# Fitting a nanobody to dihydroneopterin aldolase

How do you grip a surface where greasy side chains sit among acids, histidines and backbone polar groups? A binder has to cover the hydrocarbon without leaving buried polar atoms short of partners. That is the problem at this site on dihydroneopterin aldolase from a Chitinophagaceae bacterium, and the binder is a 123-residue nanobody.

Target sequence: MITIHLHNVLFYAYHGIHEEEKVLGNEYELSADIQFHEENEVIHSIQQTIDYVEIYNIIQKRMEVPSPLLETIIMDIGNSITKKYDNIRSISIHLKKNHPPVIGLQGSVGVSWQKQF

Starting nanobody: QVQLVETGGGLVQAGGSLRLSCAASGSTSGILAMGWFRQAPGKEREFVATIRFIGGTTYYADSVKGRFTISRDNGKNMVYLQMHSLKPEDTAIYYCAARVYDPDDYVRLVAYWGQGTQVTVSS

Modelled complex:
Amino acid sequence: MITIHLHNVLFYAYHGIHEEEKVLGNEYELSADIQFHEENEVIHSIQQTIDYVEIYNIIQKRMEVPSPLLETIIMDIGNSITKKYDNIRSISIHLKKNHPPVIGLQGSVGVSWQKQF
Amino acid sequence: QVQLVETGGGLVQAGGSLRLSCAASGSTSGILAMGWFRQAPGKEREFVATIRFIGGTTYYADSVKGRFTISRDNGKNMVYLQMHSLKPEDTAIYYCAARVYDPDDYVRLVAYWGQGTQVTVSS
Repeated sequence: MITIHLHNVLFYAYHGIHEEEKVLGNEYELSADIQFHEENEVIHSIQQTIDYVEIYNIIQKRMEVPSPLLETIIMDIGNSITKKYDNIRSISIHLKKNHPPVIGLQGSVGVSWQKQF
Repeated sequence: QVQLVETGGGLVQAGGSLRLSCAASGSTSGILAMGWFRQAPGKEREFVATIRFIGGTTYYADSVKGRFTISRDNGKNMVYLQMHSLKPEDTAIYYCAARVYDPDDYVRLVAYWGQGTQVTVSS
């Protein structure tokens, strides 16, 4: 089993339900772990693995489209990745908003999405 | 209410440097973050850099990472954008913005904008 890791990937985007965050945006952080079963004793080509540049491009494209809910975004990302790569055994995605516009909340809020096959 | 005034724009040759300043005045105790956005002719306004007032955390657009630095004077309501290695594609009106907590409405954050300062990078 090989796991592809994207960790602590930063995005600036305009998601959320509040007018201020739709105008000024916010920082988002995504991590993903994508596991597949290798068919070769040693992987020697990009066609034998899951391309993390392509995974990043899928994520980036979705992050560019503003949406009210993090749940929608993370579900769209997970569905797009698993539609593109039918050999995934497990996937786990974590998406967080690093400075939520919630009075008194210091830190981040986020959602996770995971699937086993 | 918060007022923001940008200074430091101008004409500079490619590869040159420029420093923008933003002064905040008025009801400034509620400022949570300040940042810079820019708008080139015929394009939408885009994010450049932001700094949080608590913790000092900074974030940059990919197009300016390593070339631009945002900083804050803690003793003053001043935010700076130091720009190095300027390129013609950096030509834009640069806007200061503030994310401000409304003390009369605990559930609302408000965005304030400056009038902008022109930066022109000649090739």

Numbering is sequential along each chain, with no antibody scheme. All structures and outcomes here are computed from models of the interface, not measured.

At the start, the nanobody's framework residues Phe37, Phe47 and Trp113 cover the target's Tyr12, Tyr14, Val23 and Leu24. CDR2 faces the target's strands and His99, while CDR3 reaches from a helix carrying Glu20 to a loop carrying Ile103. Each round makes one substitution in the incumbent, the best design so far, and is judged against it.

## CDR2 and the loop-facing side of CDR3

Round 1 is Thr50Leu, at a CDR2 residue with no consistent target contact. The variant is predicted to bind worse. It has no reliable docked pose, and since threonine has no steady contact to lose, the larger leucine may be disturbing its neighbours. Thr50 stays.

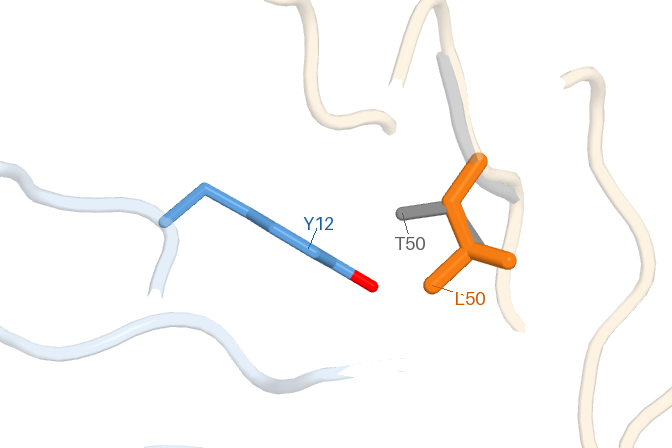
Thr50Leu overlaid on the incumbent's pose near target Tyr12, with the old side chain gray, the new one orange and target residues blue. Throughout, dashed lines are the polar contacts of just the one model drawn; the text counts only contacts that most of the models share.

Round 2 makes Tyr101Pro in CDR3, where the tyrosine lies against the target's Ile103. Predicted affinity is higher, and this becomes the incumbent. Proline touches the same isoleucine, so the contacts alone don't explain the gain. Its ring restricts the backbone and may hold CDR3 in a useful shape.

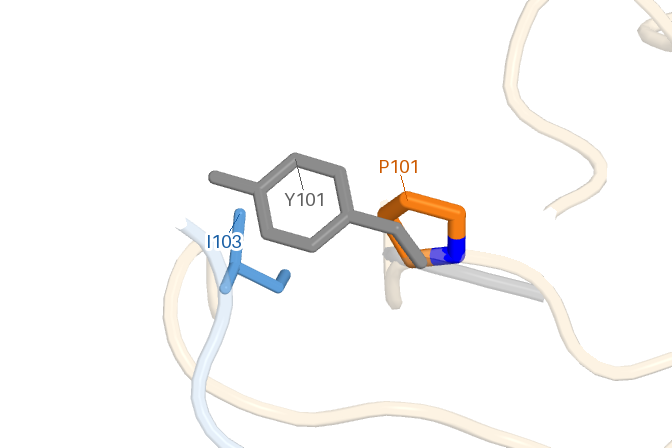
Tyr101Pro beside target Ile103.

In round 3, Leu109Arg replaces a CDR3 leucine nestled against the target's Glu20, Pro101 and Ile103. The predicted effect is strongly negative. No convincing complex emerges. Despite the nearby acid, this spot probably needs hydrocarbon against the proline and isoleucine, so Leu109 is kept.

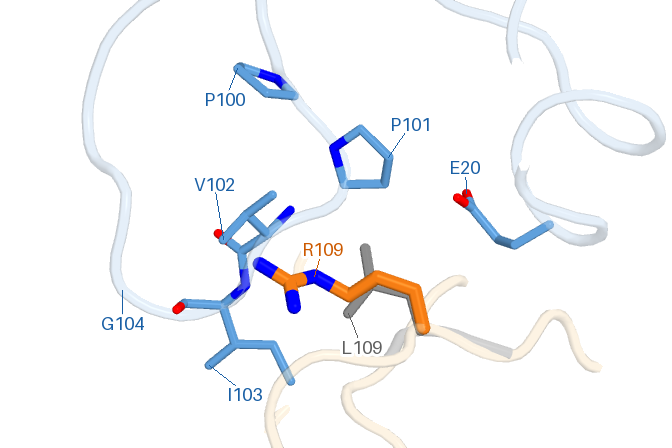
Leu109Arg superimposed on the incumbent's pose, with target Glu20 and the loop from Pro100 to Gly104.

Round 4 tries Tyr59Arg in CDR2, whose ring in this incumbent rests on the target's Glu27. This is predicted to weaken binding sharply and is dropped. The model cannot place the variant with confidence, suggesting that a possible charge pair is a poor substitute for a flat ring on these strands.

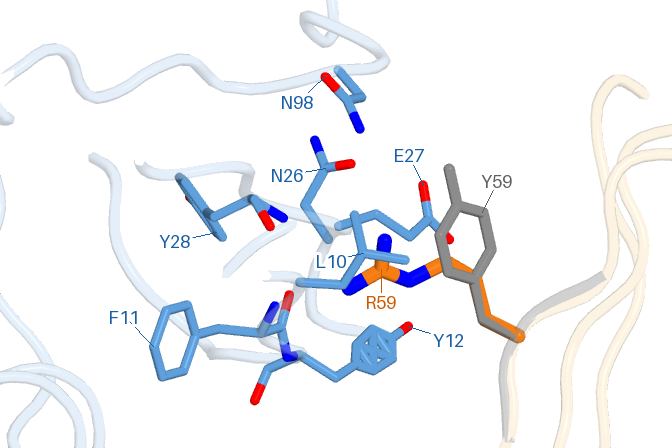
Tyr59Arg laid onto the incumbent's pose, near target Leu10, Phe11, Tyr12 and Glu27.

Round 5 repeats Thr50Leu with the binder's Pro101 in place and Thr50 now grazing the target's Glu27. Predicted affinity is much lower, so threonine remains. Again the pose is uncertain, consistent with little room for a bigger side chain.

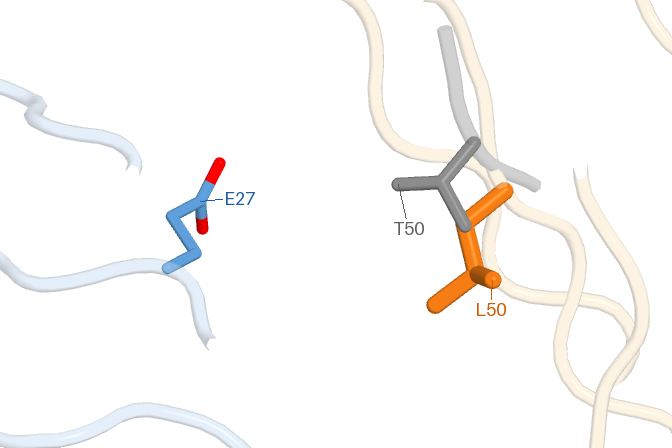
Thr50Leu next to target Glu27.

## CDR3 along the target's helix and loops

Arg108Lys, in round 6, changes a residue that only brushes the target's Ile103. Predicted affinity is essentially unchanged, and the incumbent stands. Lysine makes the same faint contact, so arginine's particular head group seems to add little here.

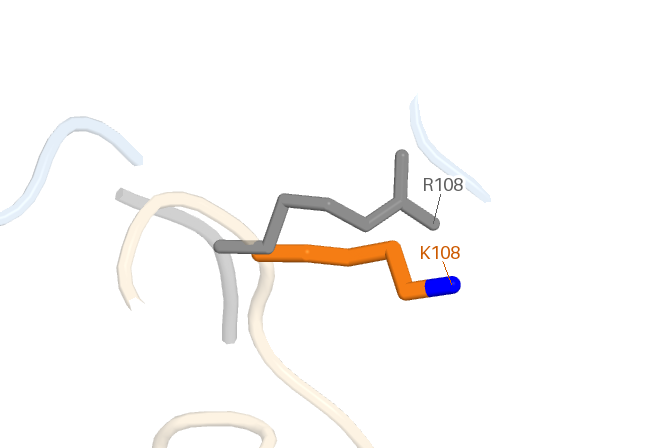
Arg108Lys, with no target residue close enough to be drawn.

Round 7 is Pro101Leu, at the binder proline that leans on the target's Ile103. The variant is predicted to bind far worse and is discarded. It finds no dependable pose. Leucine should suit an isoleucine neighbour chemically, so proline's advantage over both leucine and tyrosine more likely lies in loop shape.

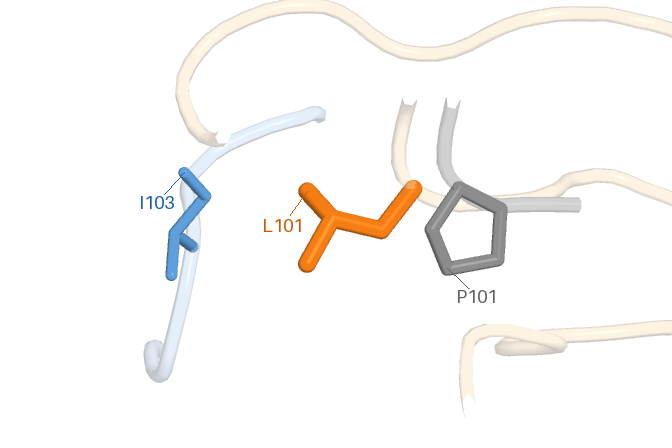
Pro101Leu beside target Ile103.

Round 8 brings Ala111Trp, where the binder's alanine sits against the target's Leu24. Predicted affinity drops steeply, and alanine stays. The docking becomes unreliable, plausibly because an indole cannot fit where a methyl group already meets the helix.

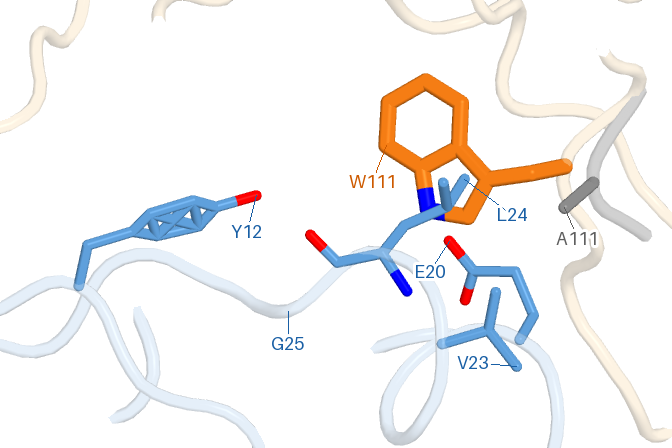
Ala111Trp overlaid on the incumbent's pose, with target Tyr12, Glu20, Val23, Leu24 and Gly25.

Next door, round 9 makes Val110Phe at a valine in marginal contact with the target's Glu20. The predicted effect is heavily negative, so it is not kept. With no trustworthy pose, the cause is a guess, but the ring may crowd the space between CDR3 and the helix.

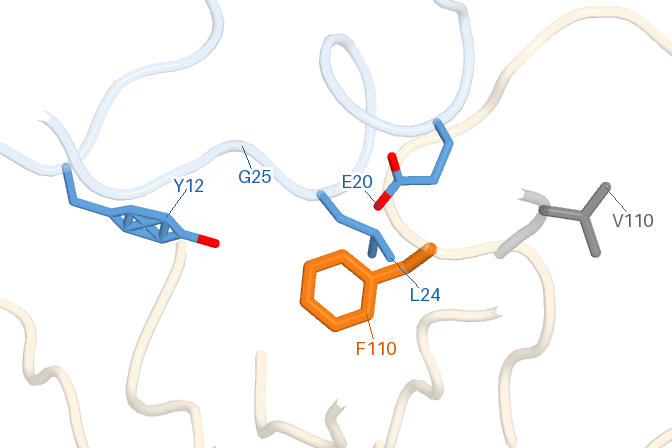
Val110Phe placed on the incumbent's pose, near target Tyr12, Glu20, Leu24 and Gly25.

Round 10 is Arg99Met. The binder's arginine lies along the target's Glu20 and Leu24, forms a salt bridge with Glu20, and hydrogen-bonds to Tyr12 and the backbone of Leu24 and Gly25. The substitution is predicted to weaken binding greatly and is set aside. No clear binding mode remains. Methionine can mimic arginine's aliphatic stem, but lacks the charge and hydrogen-bond donors that probably anchor it.

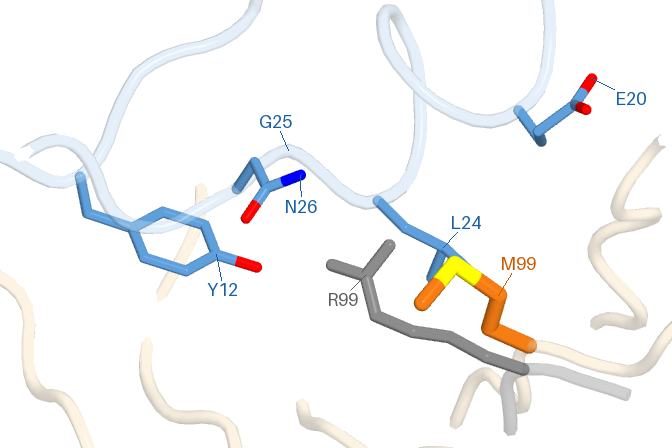
Arg99Met among target Tyr12, Glu20, Leu24, Gly25 and Asn26.

In round 11, Arg108Phe revisits the arginine that skims the target's Ile103. This variant is predicted to bind better and takes over as the incumbent. The phenyl ring settles against the target's His18 and Val102, and the binder's Val107 gains a backbone-to-backbone hydrogen bond with target Ile103. The binder's Arg52 loses a hydrogen bond to target Asn26. The ring likely helps by covering a patch that neither arginine nor lysine engages, and by seating the adjacent backbone.

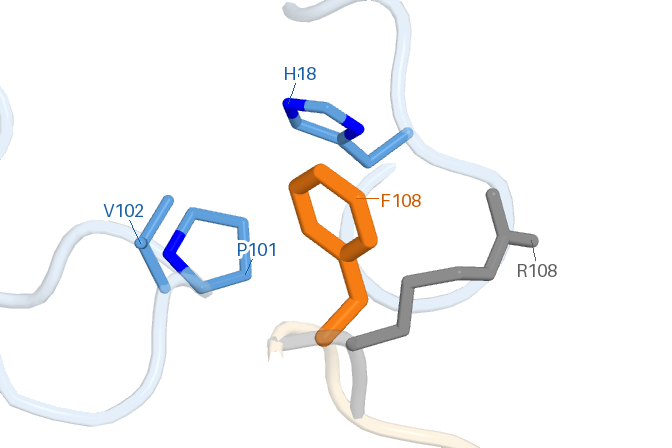
Arg108Phe with target His18, Pro101 and Val102.

## CDR2 and the base of CDR3

Round 12 makes Thr57Ser, at a CDR2 threonine with no lasting target contact. The predicted effect is positive, and serine is carried forward in the new incumbent. It lightly touches the target's His99. Losing a methyl group may allow a closer approach, though so faint a contact explains little.

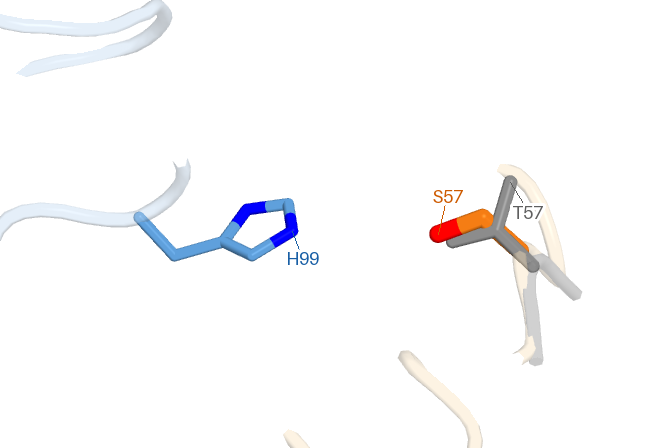
Thr57Ser near target His99.

Round 13 tests Thr50Tyr, with the threonine still just reaching the target's Glu27. Predicted affinity is far lower, so Thr50 is retained. Tyrosine makes only a glancing contact with target Leu24, while the binder's Arg99 loses its hydrogen bonds to target Tyr12 and the Leu24 backbone. Extra bulk here, as with leucine, appears to upset the surrounding interface.

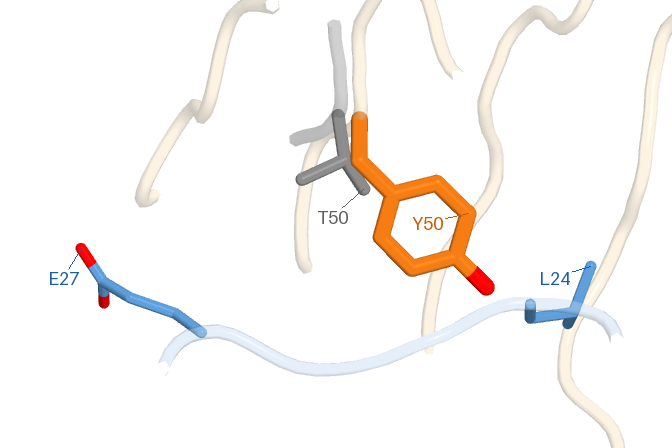
Thr50Tyr with target Leu24 and Glu27.

Ala97Asn follows in round 14, at the base of CDR3, where alanine makes slight contact with the target's Leu24. It is predicted to bind much worse and goes no further. The complex is poorly defined, perhaps because a larger, polar amide is forced into a tight, greasy spot.

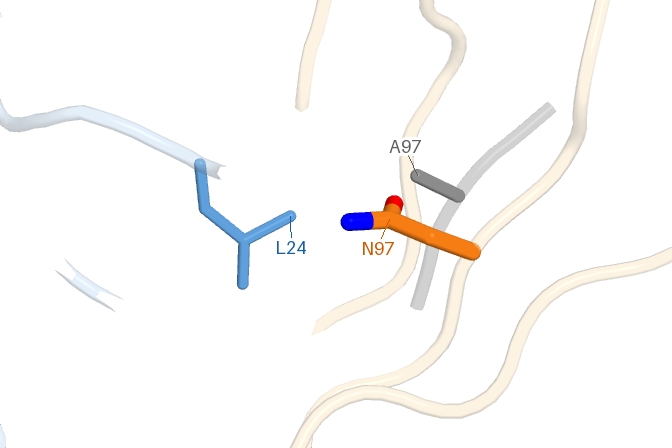
Ala97Asn beside target Leu24.

Round 15 is Tyr59Gln. In this incumbent the tyrosine spans the target's Leu10, Tyr12 and Glu27 and hydrogen-bonds to the Phe11 backbone. The substitution is predicted to weaken binding severely, and tyrosine stays. Glutamine keeps only the Glu27 contact. Like arginine, it has polar groups but no aromatic face, which is probably what these strands need.

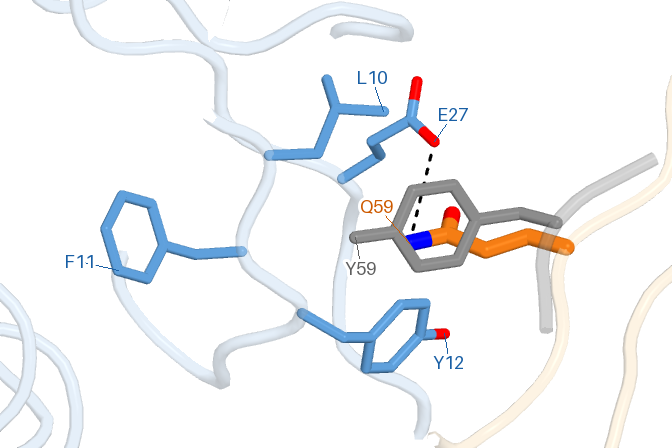
Tyr59Gln against target Leu10, Phe11, Tyr12 and Glu27.

Round 16 makes Arg52Ser, shortening a CDR2 side chain that lies against the target's His99. The predicted effect is large and negative, so Arg52 remains. The variant has no settled pose. Serine is presumably too short to reach the histidine, though this cannot separate the loss of length from the loss of charge.

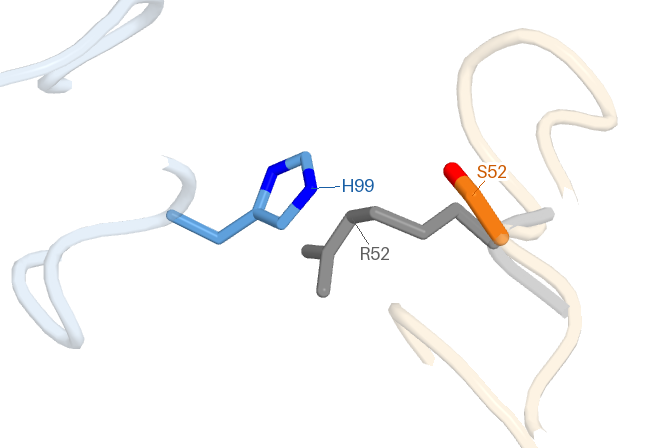
Arg52Ser superimposed on the incumbent's pose near target His99.

## CDR3 around the target's Glu20

Round 17 tries Val110Tyr, at the valine on the edge of the target's Glu20. Predicted affinity falls a long way, and valine is kept. Once more the docking is uncertain. Tyrosine's hydroxyl could pair with the acid, but it fares poorly just as phenylalanine does, pointing to ring bulk as the shared problem.

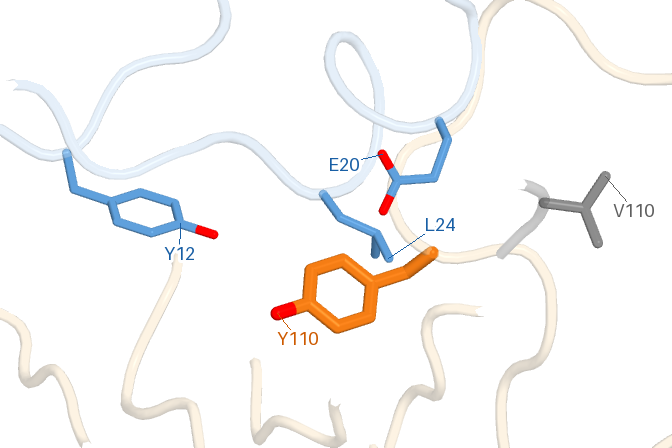
Val110Tyr overlaid on the incumbent's pose, with target Tyr12, Glu20 and Leu24.

In round 18, Arg99Val removes the arginine that pairs with the target's Glu20, rests on Leu24 and hydrogen-bonds to Tyr12 and the Leu24 and Gly25 backbone. The variant is predicted to bind far worse and is not adopted. It yields no credible pose, likely because valine has neither the reach nor the polar groups for those partners.

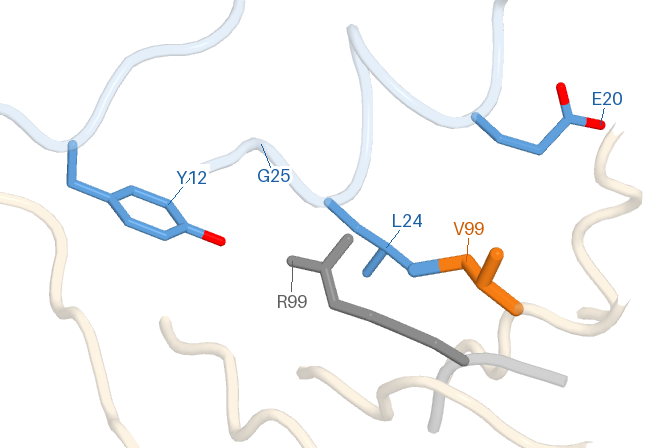
Arg99Val among target Tyr12, Glu20, Leu24 and Gly25.

Round 19 makes Arg99Trp, exchanging the same salt bridge and hydrogen-bond network for a large aromatic side chain. This is predicted to weaken binding drastically, and arginine stays. The model gives no firm placement. Since methionine, valine and tryptophan differ widely in shape, their common shortcoming is most likely the missing guanidinium group.

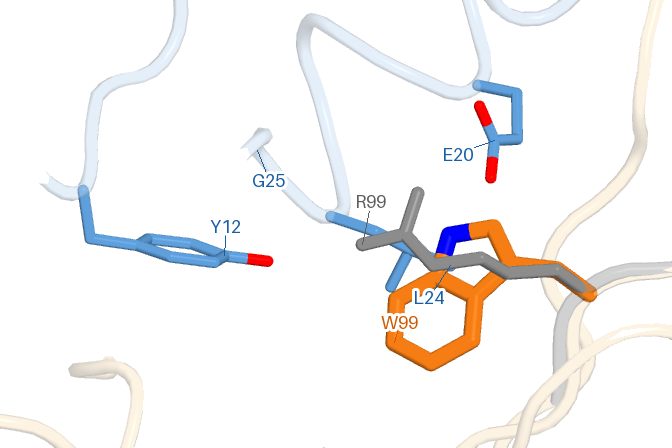
Arg99Trp laid onto the incumbent's pose, with target Tyr12, Glu20, Leu24 and Gly25.

## What this target wants from a binder

The best design is the round 12 incumbent, carrying Thr57Ser + Tyr101Pro + Arg108Phe. It is predicted to bind far better than the starting nanobody, with an interface modelled at moderate confidence.

Its sequence: QVQLVETGGGLVQAGGSLRLSCAASGSTSGILAMGWFRQAPGKEREFVATIRFIGGSTYYADSVKGRFTISRDNGKNMVYLQMHSLKPEDTAIYYCAARVPDPDDYVFLVAYWGQGTQVTVSS

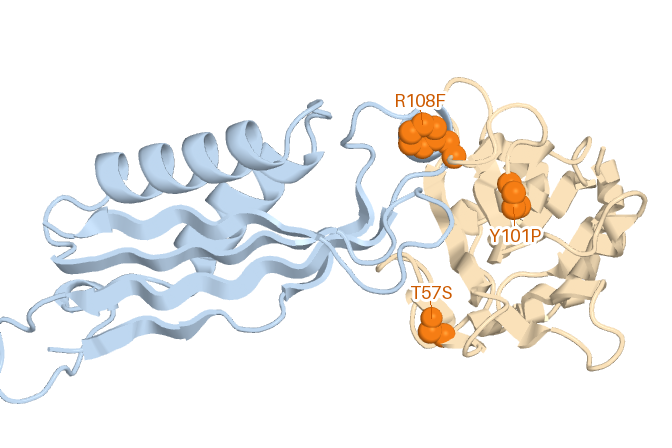
The whole final complex, with the target pale blue, the binder pale orange and the side chains that differ from the start as orange spheres.

The predictions favor arginine at binder position 99, where it answers the target's Glu20, Tyr12 and the backbone of Leu24 and Gly25. In CDR2, they favor Tyr59 across the target's strands and the long Arg52 against target His99, with serine preferred to threonine at 57.

Toward the target's loops, they favor nonpolar CDR3 side chains: proline at 101 against target Ile103, phenylalanine at 108 against target His18 and Val102, and leucine at 109 against target Pro101 and Ile103. The binder's Val107 adds a backbone hydrogen bond. Framework residues Phe37, Phe47 and Trp113 cover the target's Tyr12, Val23 and Leu24, though no round varies them.

The predictions argue against enlarging the binder's Thr50, Ala97, Val110 or Ala111, even where the contact looks slight. They also discourage putting arginine at 59 or 109 just because an acid is nearby, or trading Arg99's polar network for hydrophobic surface.